Biochemist: This site on ClpS, the bacterial Clp protease adapter protein, mixes greasy side chains with acidic and basic ones. How does a binder cover the former without leaving the latter short of water or partners?

The target sequence is: MVNQESAVAEPGEATTVKSKPKNDPKRKKQPRYNVILWNDDDHTYDYVILMMRDLFGLALEAGFKIAETVDRTGKAICLTTTREHAELKRDQIHAYGRDALMARSKGSMSATIEPVE

The starting design, a helical minibinder of 88 residues, is: SAEIERRLESVVDKIKDLFSRLLAAHIAALRTGDQAAWAEEKRRLRPIANDIARDLRRVRRDTTDPGALDHVTGLETVVNAILREMNR

This is the structural model for those sequences.
């Protein structure tokens, strides 16, 4: 994909344009997004910690801190990343399923994404 | 059945206790840097996890109720996640 160097060329003036391609995806111009996990009463700390491990690779202690933050403040940021990656992670949270450790749990926790200000 | 429900509630309690002990051991190891103690605690807890998995297999054999079977499957998923963490 990358070859896009456009161009270049030959000795001489042509043009090799050392222009900056407009579609260079590695330039840090894309806005970042937070993946937000929202509290509810139908999921245990155990569930959140294991989900953070499975979906985000967090160690158990880091997942515990996320669970505590969600419980204490109502929400926590799980990850800050590109828009498309954040959308994937939100969808993975929504697909993770109910908490088998709680009889009243009927489905996944809720997550949203929002741009970083 | 009431008996199957009581067995599943007992399994839920055992899983919660097991995970609490695993989490406490991990936090203690991070505070002290003692990785040998962490490994030893994981080795000590693994048989408990395996016993819970066996309990779940027994409940699965002892019922045909679809709700109970679904609950067993969910609990097996949790126990397997804990076992994976113990194998790291």
């Amino acid at each position: 994909m990358v070859n896009q160097e456009s161009a270049v060329a030959e000795p001489g003036e042509a043009t090799t344009v050392k222009s900056k391609p407009k579609n260079d995806p590695k330039r840090k111009k894309q806005p970042r997004y937070n993946v937000i996990l929202w509290n509810d009463d139908d999921h245990t700390y155990d569930y959140v910690i294991l989900m953070m491990r499975d979906l985000f690779g967090l160690a158990l202690e880091a997942g515990f801190k996320i669970a505590e933050t969600v419980d204490r403040t109502g929400k926590a940021i799980c990850l800050t990343t590109t828009r498309e990656h954040a959308e994937l992670k939100r969808d993975q949270i929504h697909a993770y399923g109910r908490d088998a450790l709680m009889a009243r749990s009927k489905g996944s926790m809720s997550a949203t994404i929002e741009p970083v200000e | 059945s009431a008996e199957i429900e009581r067995r599943l509630e007992s399994v839920v309690d055992k899983i919660k206790d097991l995970f609490s002990r695993l989490l406490a051991a991990h936090i203690a190891a991070l505070r002290t840097g003692d990785q040998a103690a962490w490994a030893e605690e994981k080795r000590r807890l693994r048989p408990i996890a395996n016993d819970i998995a066996r309990d779940l297999r027994r409940v699965r054999r002892d019922t045909t109720d679809p709700g109970a079977l679904d609950h067993v499957t969910g609990l097996e998923t949790v126990v397997n996640a804990i076992l994976r963490e113990m194998n790291r």

Structural biologist: Every structure and outcome here is computed, with no measured affinity behind it. Each trial alters the best design so far, the incumbent, and is compared with it.

Biochemist: The first trial gives the binder alanine in place of Ser20 and arginine in place of Ala81. Ser20, on helix 1, has no stable target contact, while Ala81, on helix 3, rests against target Leu50.

Structural biologist: The pair is predicted to bind far more tightly and becomes the incumbent. Arg81 keeps the contact with target Leu50, forms a salt bridge with target Asp54, and both leans on and hydrogen-bonds to target Tyr96. Its hydrocarbon stem and charged tip suit this mixed surface. Ala20 gains no contact, so arginine is the likelier cause, though the changes come together.

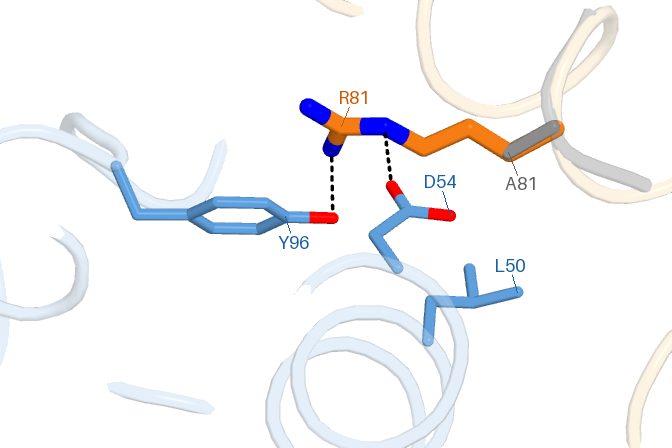
Arginine in place of Ala81 with target Leu50, Asp54 and Tyr96, showing the old side chain in gray, the new in orange and the target in blue. The close-ups each come from a single predicted structure, whose polar contacts are dashed; only those that persist from model to model count as bonds in the text.

Biochemist: What about phenylalanine in place of Leu23, which reaches from helix 1 to target Leu60 and Phe64?

Structural biologist: It ranks better and is carried forward. Phe23 keeps those partners and adds target Ile49, so the larger ring probably fills this hydrophobic patch more fully. Elsewhere, binder Arg81 gains a hydrogen bond to the backbone of target Tyr96, while binder Phe19 loses touch with target Leu60.

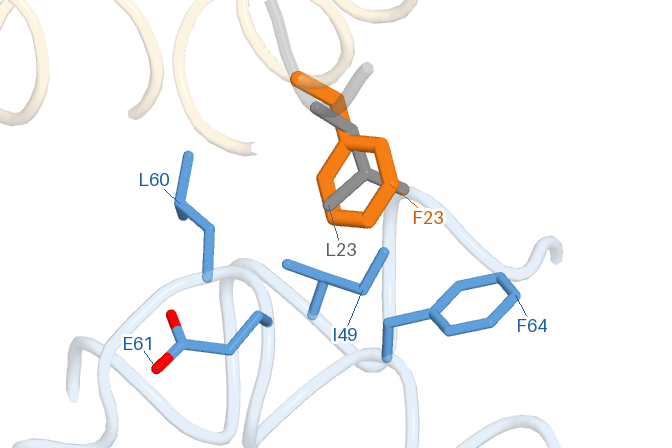
Phenylalanine in place of Leu23, with target Ile49, Leu60, Glu61 and Phe64.

Biochemist: And arginine in place of Ser10, a helix 1 residue without a lasting target contact?

Structural biologist: The ranking is essentially unchanged, so serine stays. Arginine finds no steady partner either, which may explain the indifference.

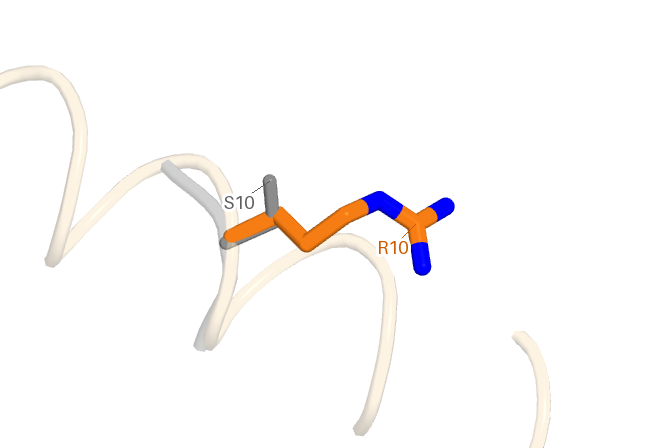
Arginine in place of Ser10, with no target residue near enough to draw.

Biochemist: Next come methionine in place of Ile27, which touches target Glu61 from helix 1, and isoleucine in place of Val59, on helix 2 and outside the interface.

Structural biologist: Together they come out ahead in the prediction, and both join the incumbent. Met27 still touches target Glu61 and Ile59 has no steady target partner, so the contacts don't explain the gain.

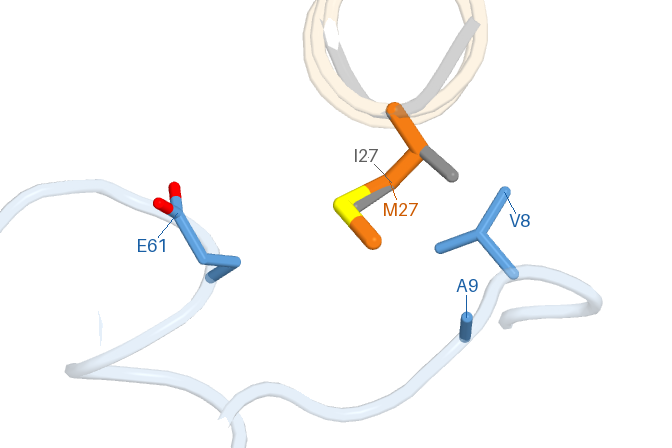
Methionine in place of Ile27, with the old binder overlaid on the new pose beside target Val8, Ala9 and Glu61.

Biochemist: What of threonine in place of Lys16 and tyrosine in place of Arg81? Lys16, on helix 1, lies against target Leu101, and Arg81 engages target Leu50, Asp54 and Tyr96.

Structural biologist: That variant ranks far worse and is dropped. It has no reliable docked arrangement from which to read contacts. Tyrosine cannot reproduce arginine's salt bridge, a plausible cost, but the shorter threonine may contribute too.

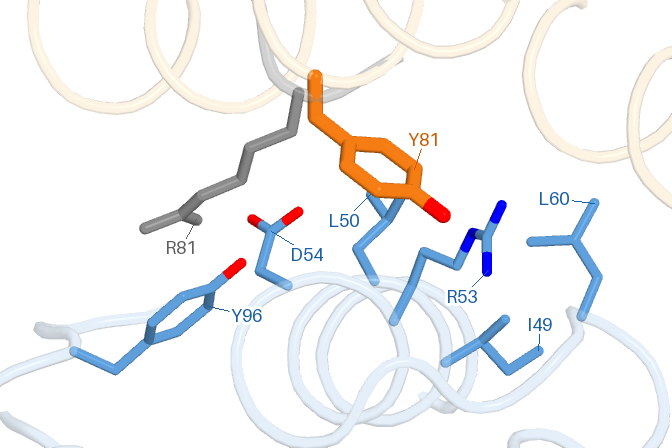
Tyrosine in place of Arg81, overlaid on the earlier design's pose near target Leu50, Arg53, Asp54 and Tyr96.

Biochemist: Suppose helix 1 takes arginine in place of His26 and alanine in place of Leu30. His26 touches target Leu60 and Glu61, hydrogen-bonding to the latter, and Leu30 also meets that glutamate.

Structural biologist: The prediction is about level, and neither is kept. Arg26 retains both neighbours and forms a salt bridge with target Glu61, which Ala30 only grazes. Binder Leu22 picks up target Leu60. The new charge pair may simply offset the lost hydrogen bond and packing.

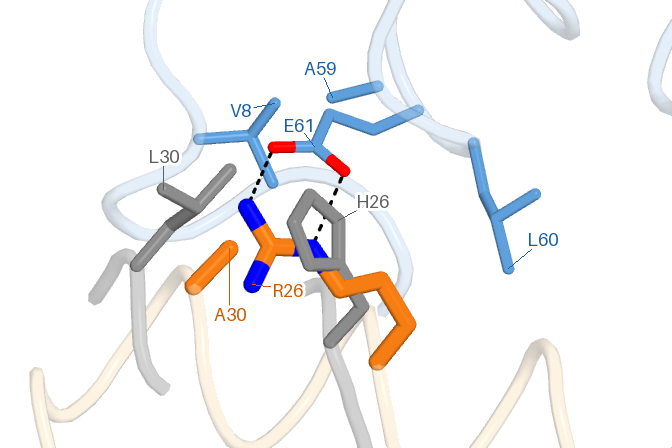
Arginine in place of His26 and alanine in place of Leu30, with target Leu60 and Glu61.

Biochemist: How does alanine in place of Arg31 fare? That helix 1 arginine has no regular partner on the target.

Structural biologist: It ranks about the same, and the incumbent stands. Alanine has no partner either, suggesting that this position contributes little to the interface.

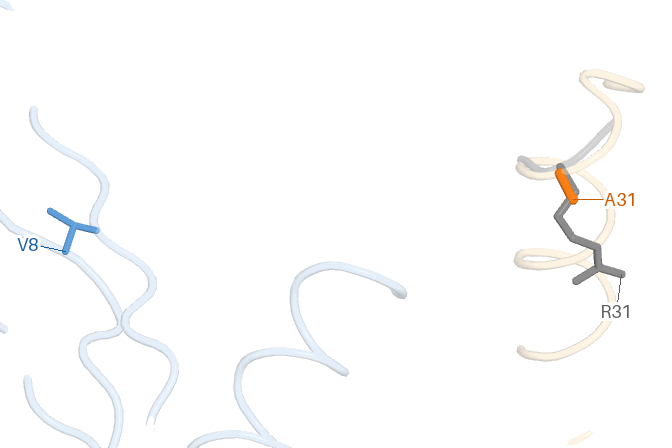
Alanine in place of Arg31, with target Val8.

Biochemist: And tryptophan in place of Phe19, whose ring extends from helix 1 to target Asp46, Ile49 and Leu50?

Structural biologist: This change is expected to hurt greatly, so phenylalanine stays. Yet tryptophan keeps those neighbours, reaches target Leu60 and hydrogen-bonds to target Asp46. The contacts alone don't account for the loss. Perhaps the bulkier ring strains the fit, and its hydrogen bond merely replaces one to water.

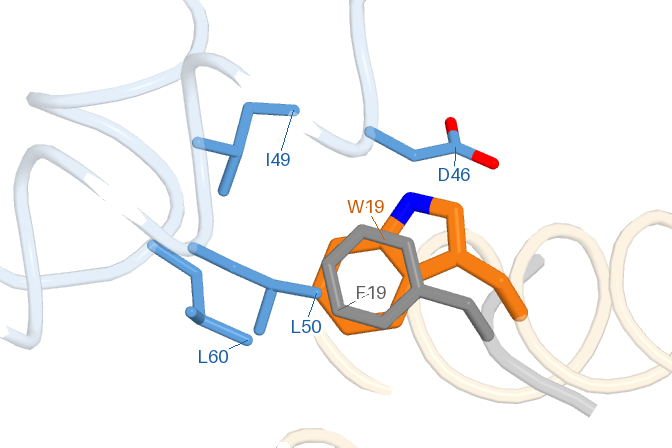
Tryptophan in place of Phe19, with target Asp46, Ile49, Leu50 and Leu60.

Biochemist: Now take asparagine in place of Phe19, at that same patch, with alanine in place of Arg81, the partner of target Leu50, Asp54 and Tyr96.

Structural biologist: The variant is predicted to bind much more weakly and is set aside, with no dependable placement on the target. Asparagine is a small, polar substitute for a hydrophobic ring, and alanine cannot make arginine's polar bonds. Either loss could be responsible.

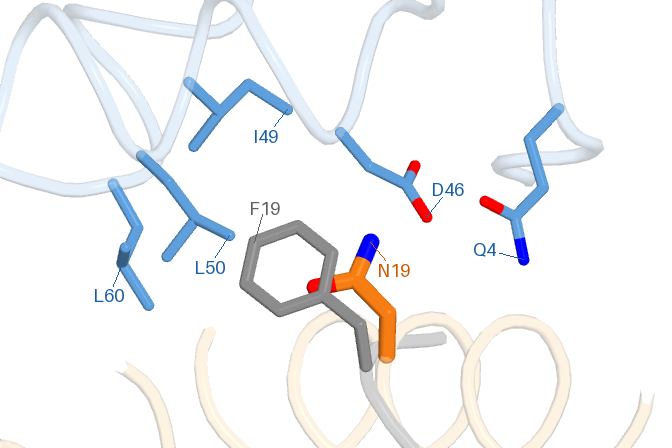
Asparagine in place of Phe19, superimposed on the earlier design's pose with target Asp46, Ile49, Leu50 and Leu60.

Biochemist: What happens with alanine in place of Val12 and arginine in place of Asp70? Val12, on helix 1, touches target Leu101, while Asp70, on helix 3, forms a salt bridge with target Arg98.

Structural biologist: They come out far behind in the prediction and are discarded. Ala12 still reaches target Leu101, but Arg70 has no stable partner. Binder Lys16 gains a hydrogen bond to the backbone of target Leu101, while binder Arg81 loses its bond to the backbone of target Tyr96. Reversing the charge beside a target arginine looks costly, although the smaller alanine may also matter.

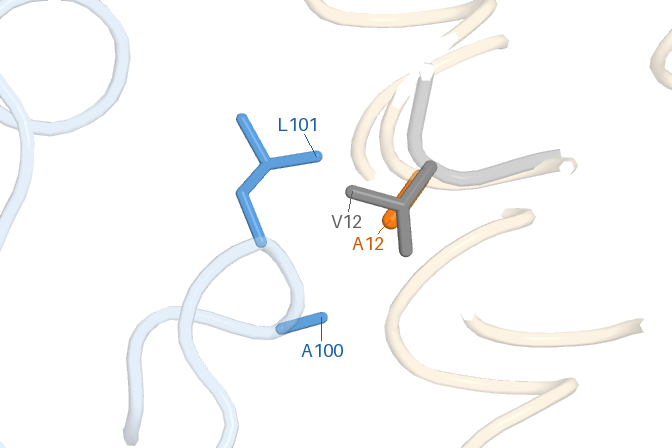
Alanine in place of Val12, with target Ala100 and Leu101.

Biochemist: Binder Gly74, on helix 3, just brushes target Ala100. What does phenylalanine in place of Gly74 do?

Structural biologist: It ranks much worse, and glycine remains. No convincing complex emerges. The helix probably passes too close to the target loop to accommodate a ring.

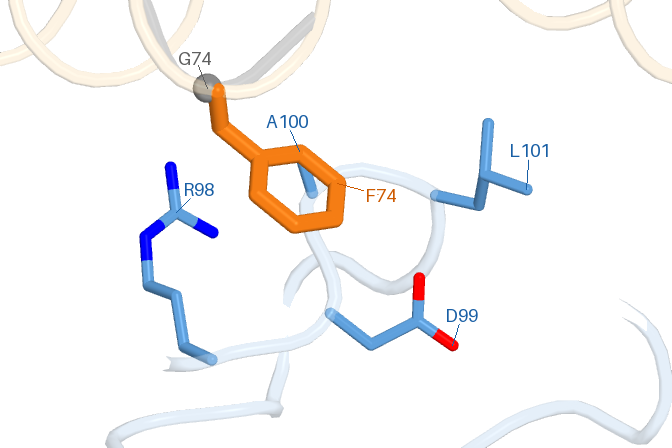
Phenylalanine in place of Gly74, overlaid on the earlier design's pose with target Arg98, Asp99, Ala100 and Leu101.

Biochemist: Consider histidine in place of Arg81 and glutamine in place of Glu85, both on helix 3. Arg81 meets target Leu50, Asp54 and Tyr96, while Glu85 pairs with target Arg53 and touches target Leu60.

Structural biologist: Predicted binding is far weaker, so neither is adopted. The binder's position becomes uncertain. Glutamine is neutral and histidine is short and mostly uncharged, so losing the salt bridges is a reasonable explanation.

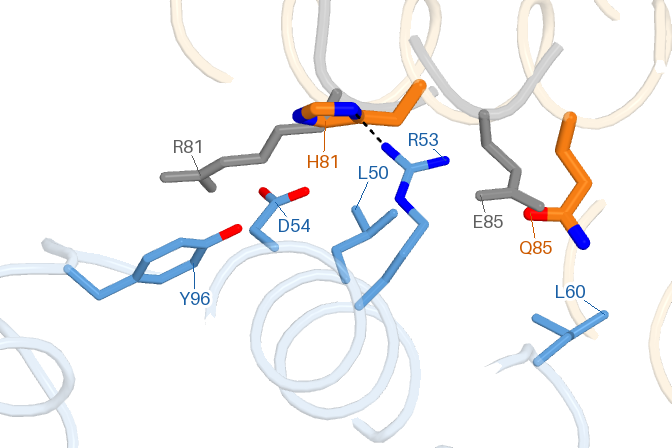
Histidine in place of Arg81 and glutamine in place of Glu85, with target Leu50, Arg53, Asp54, Leu60 and Tyr96.

Biochemist: What about methionine in place of Phe19 and threonine in place of Ile82? Phe19 covers target Asp46, Ile49 and Leu50, and Ile82 meets the same leucine from helix 3.

Structural biologist: This pair falls far behind in the prediction and is not kept. There is no trustworthy model of the complex, but a flexible chain and a smaller, polar residue probably cover target Leu50 less well. Their separate effects are unknown.

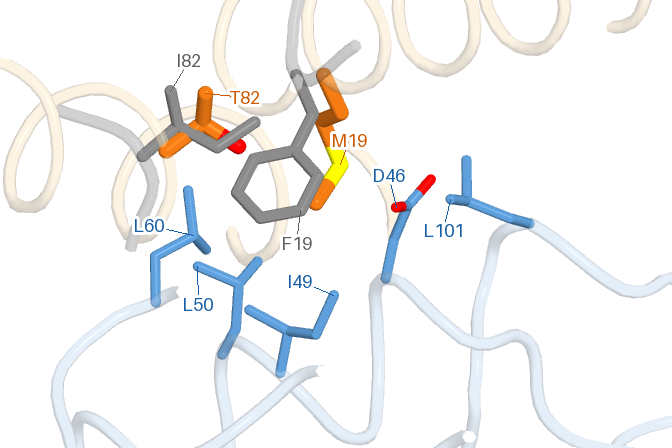
Methionine in place of Phe19 and threonine in place of Ile82, with target Asp46, Ile49 and Leu50.

Biochemist: Then there is isoleucine in place of Phe23, with phenylalanine in place of Arg81. Phe23 sits against target Ile49, Leu60 and Phe64, and Arg81 against target Leu50, Asp54 and Tyr96.

Structural biologist: The combination ranks far worse, leaving the incumbent in place. Ile23 loses target Leu60. Phe81 lies against target Ile49, Leu50 and Arg53 but makes none of arginine's polar bonds, and binder Asp70 loses its salt bridge. Binder Leu22 and Met27 gain contacts with target Leu60 and Phe64 respectively, and binder Lys16 hydrogen-bonds to the backbone of target Leu101. Those additions apparently cannot repay the losses.

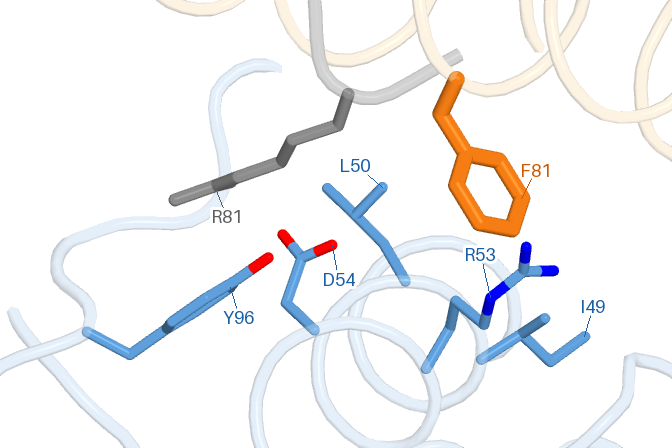
Phenylalanine in place of Arg81, with target Ile49, Leu50, Arg53, Asp54 and Tyr96.

Biochemist: How about valine in place of Met27 and arginine in place of Leu30? Both old residues touch target Glu61.

Structural biologist: It is roughly a tie in the prediction, so the incumbent holds. Val27 maintains the contact, while Arg30 only skims the glutamate. An opposite charge nearby does not guarantee a salt bridge.

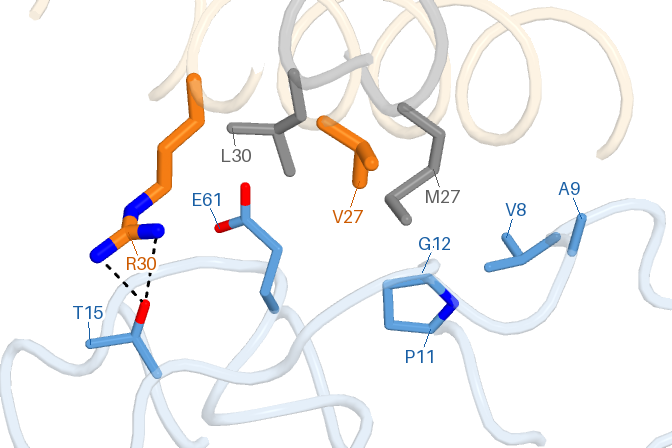
Valine in place of Met27 and arginine in place of Leu30, with target residues including Val8, Ala9 and Glu61.

Biochemist: And isoleucine in place of Val12, beside target Leu101, with arginine in place of His26, beside target Leu60 and Glu61?

Structural biologist: The ranking hardly moves, and neither is carried forward. Ile12 keeps target Leu101, while Arg26 touches target Leu60 and forms a salt bridge with target Glu61. Binder Phe19 regains target Leu60, and binder Met27 loses target Glu61. These look like exchanges of similar value.

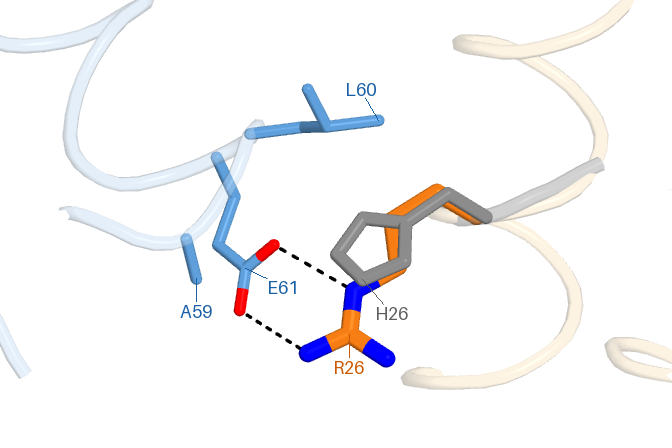
Arginine in place of His26, with target Ala59, Leu60 and Glu61.

Biochemist: What follows from phenylalanine in place of Val12 and asparagine in place of Asp17? Val12 meets target Leu101, while Asp17, also on helix 1, has no persistent target contact.

Structural biologist: Together they are expected to hurt badly and are dropped. The binder finds no well-defined position. Since isoleucine seems tolerated at position 12, the ring may exceed the available room, though an effect of asparagine cannot be excluded.

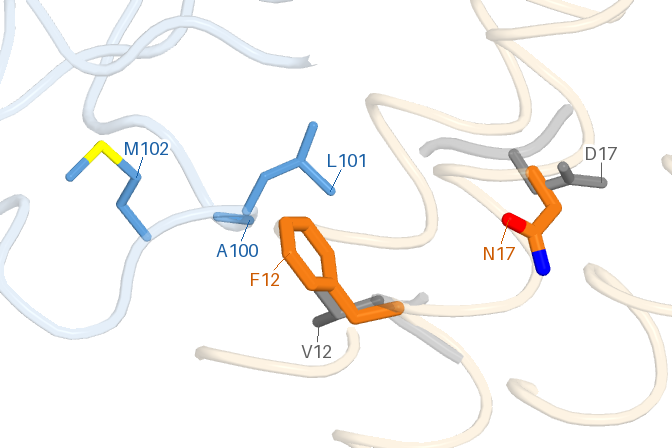
Phenylalanine in place of Val12 and asparagine in place of Asp17, overlaid on the earlier design's pose with target Ala100, Leu101 and Met102.

Biochemist: Take glutamate in place of Ile15 and leucine in place of Val78. Ile15, on helix 1, contacts target Leu101, and Val78, on helix 3, lightly touches target Leu50, Ala100 and Leu101.

Structural biologist: This variant is predicted to bind far more weakly and is not retained. Its docking is too uncertain to assign contacts. Burying a charge against leucine could be expensive, and the longer side chain at position 78 could crowd the interface.

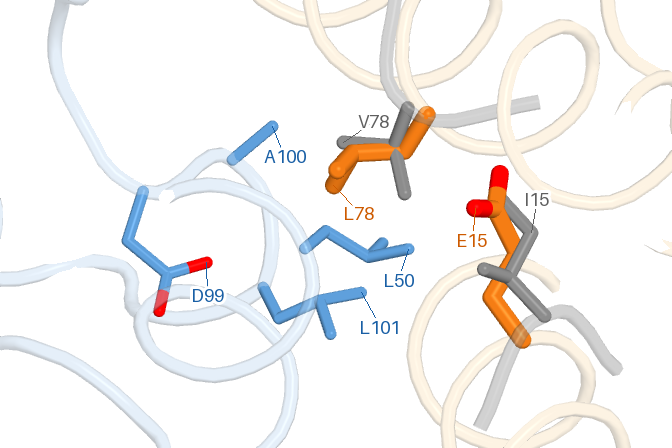
Leucine in place of Val78 and glutamate in place of Ile15, with target Leu50, Asp99, Ala100 and Leu101.

Biochemist: Which design is best overall?

Structural biologist: The one from the fourth trial, carrying Ala20, Phe23, Met27, Ile59 and Arg81. It ranks far better than the start, and its interface is predicted with confidence.

Its sequence is: SAEIERRLESVVDKIKDLFARLFAAHMAALRTGDQAAWAEEKRRLRPIANDIARDLRRIRRDTTDPGALDHVTGLETVVNRILREMNR

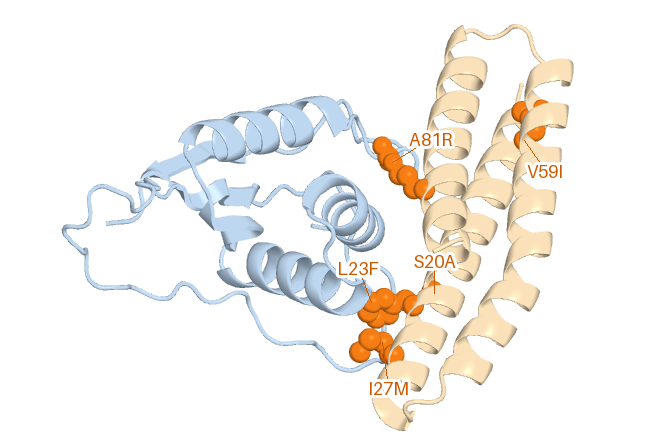
The whole final complex, with the target pale blue, the binder pale orange and side chains that differ from the start as orange spheres.

Biochemist: So what does this target want from a binder?

Structural biologist: The predictions favor closely fitted hydrophobic side chains flanked by complementary charges. On binder helix 1, that means phenylalanines at 19 and 23 covering target Ile49, Leu50, Leu60 and Phe64, and medium-sized aliphatic residues at 12 and 15 against target Leu101. On helix 3, they favor arginine at 81 for target Asp54 and Tyr96, a hydrophobic residue at 82, and acids at 70 and 85 facing target Arg98 and Arg53. Several of these preferences are inferred from paired changes.

Binder positions 10, 26, 27, 30 and 31 appear more forgiving. The predictions argue against tryptophan at 19 and a bulky ring at 74 and, less directly, against a ring at 12, a charge at 15, or giving up the salt bridges of helix 3.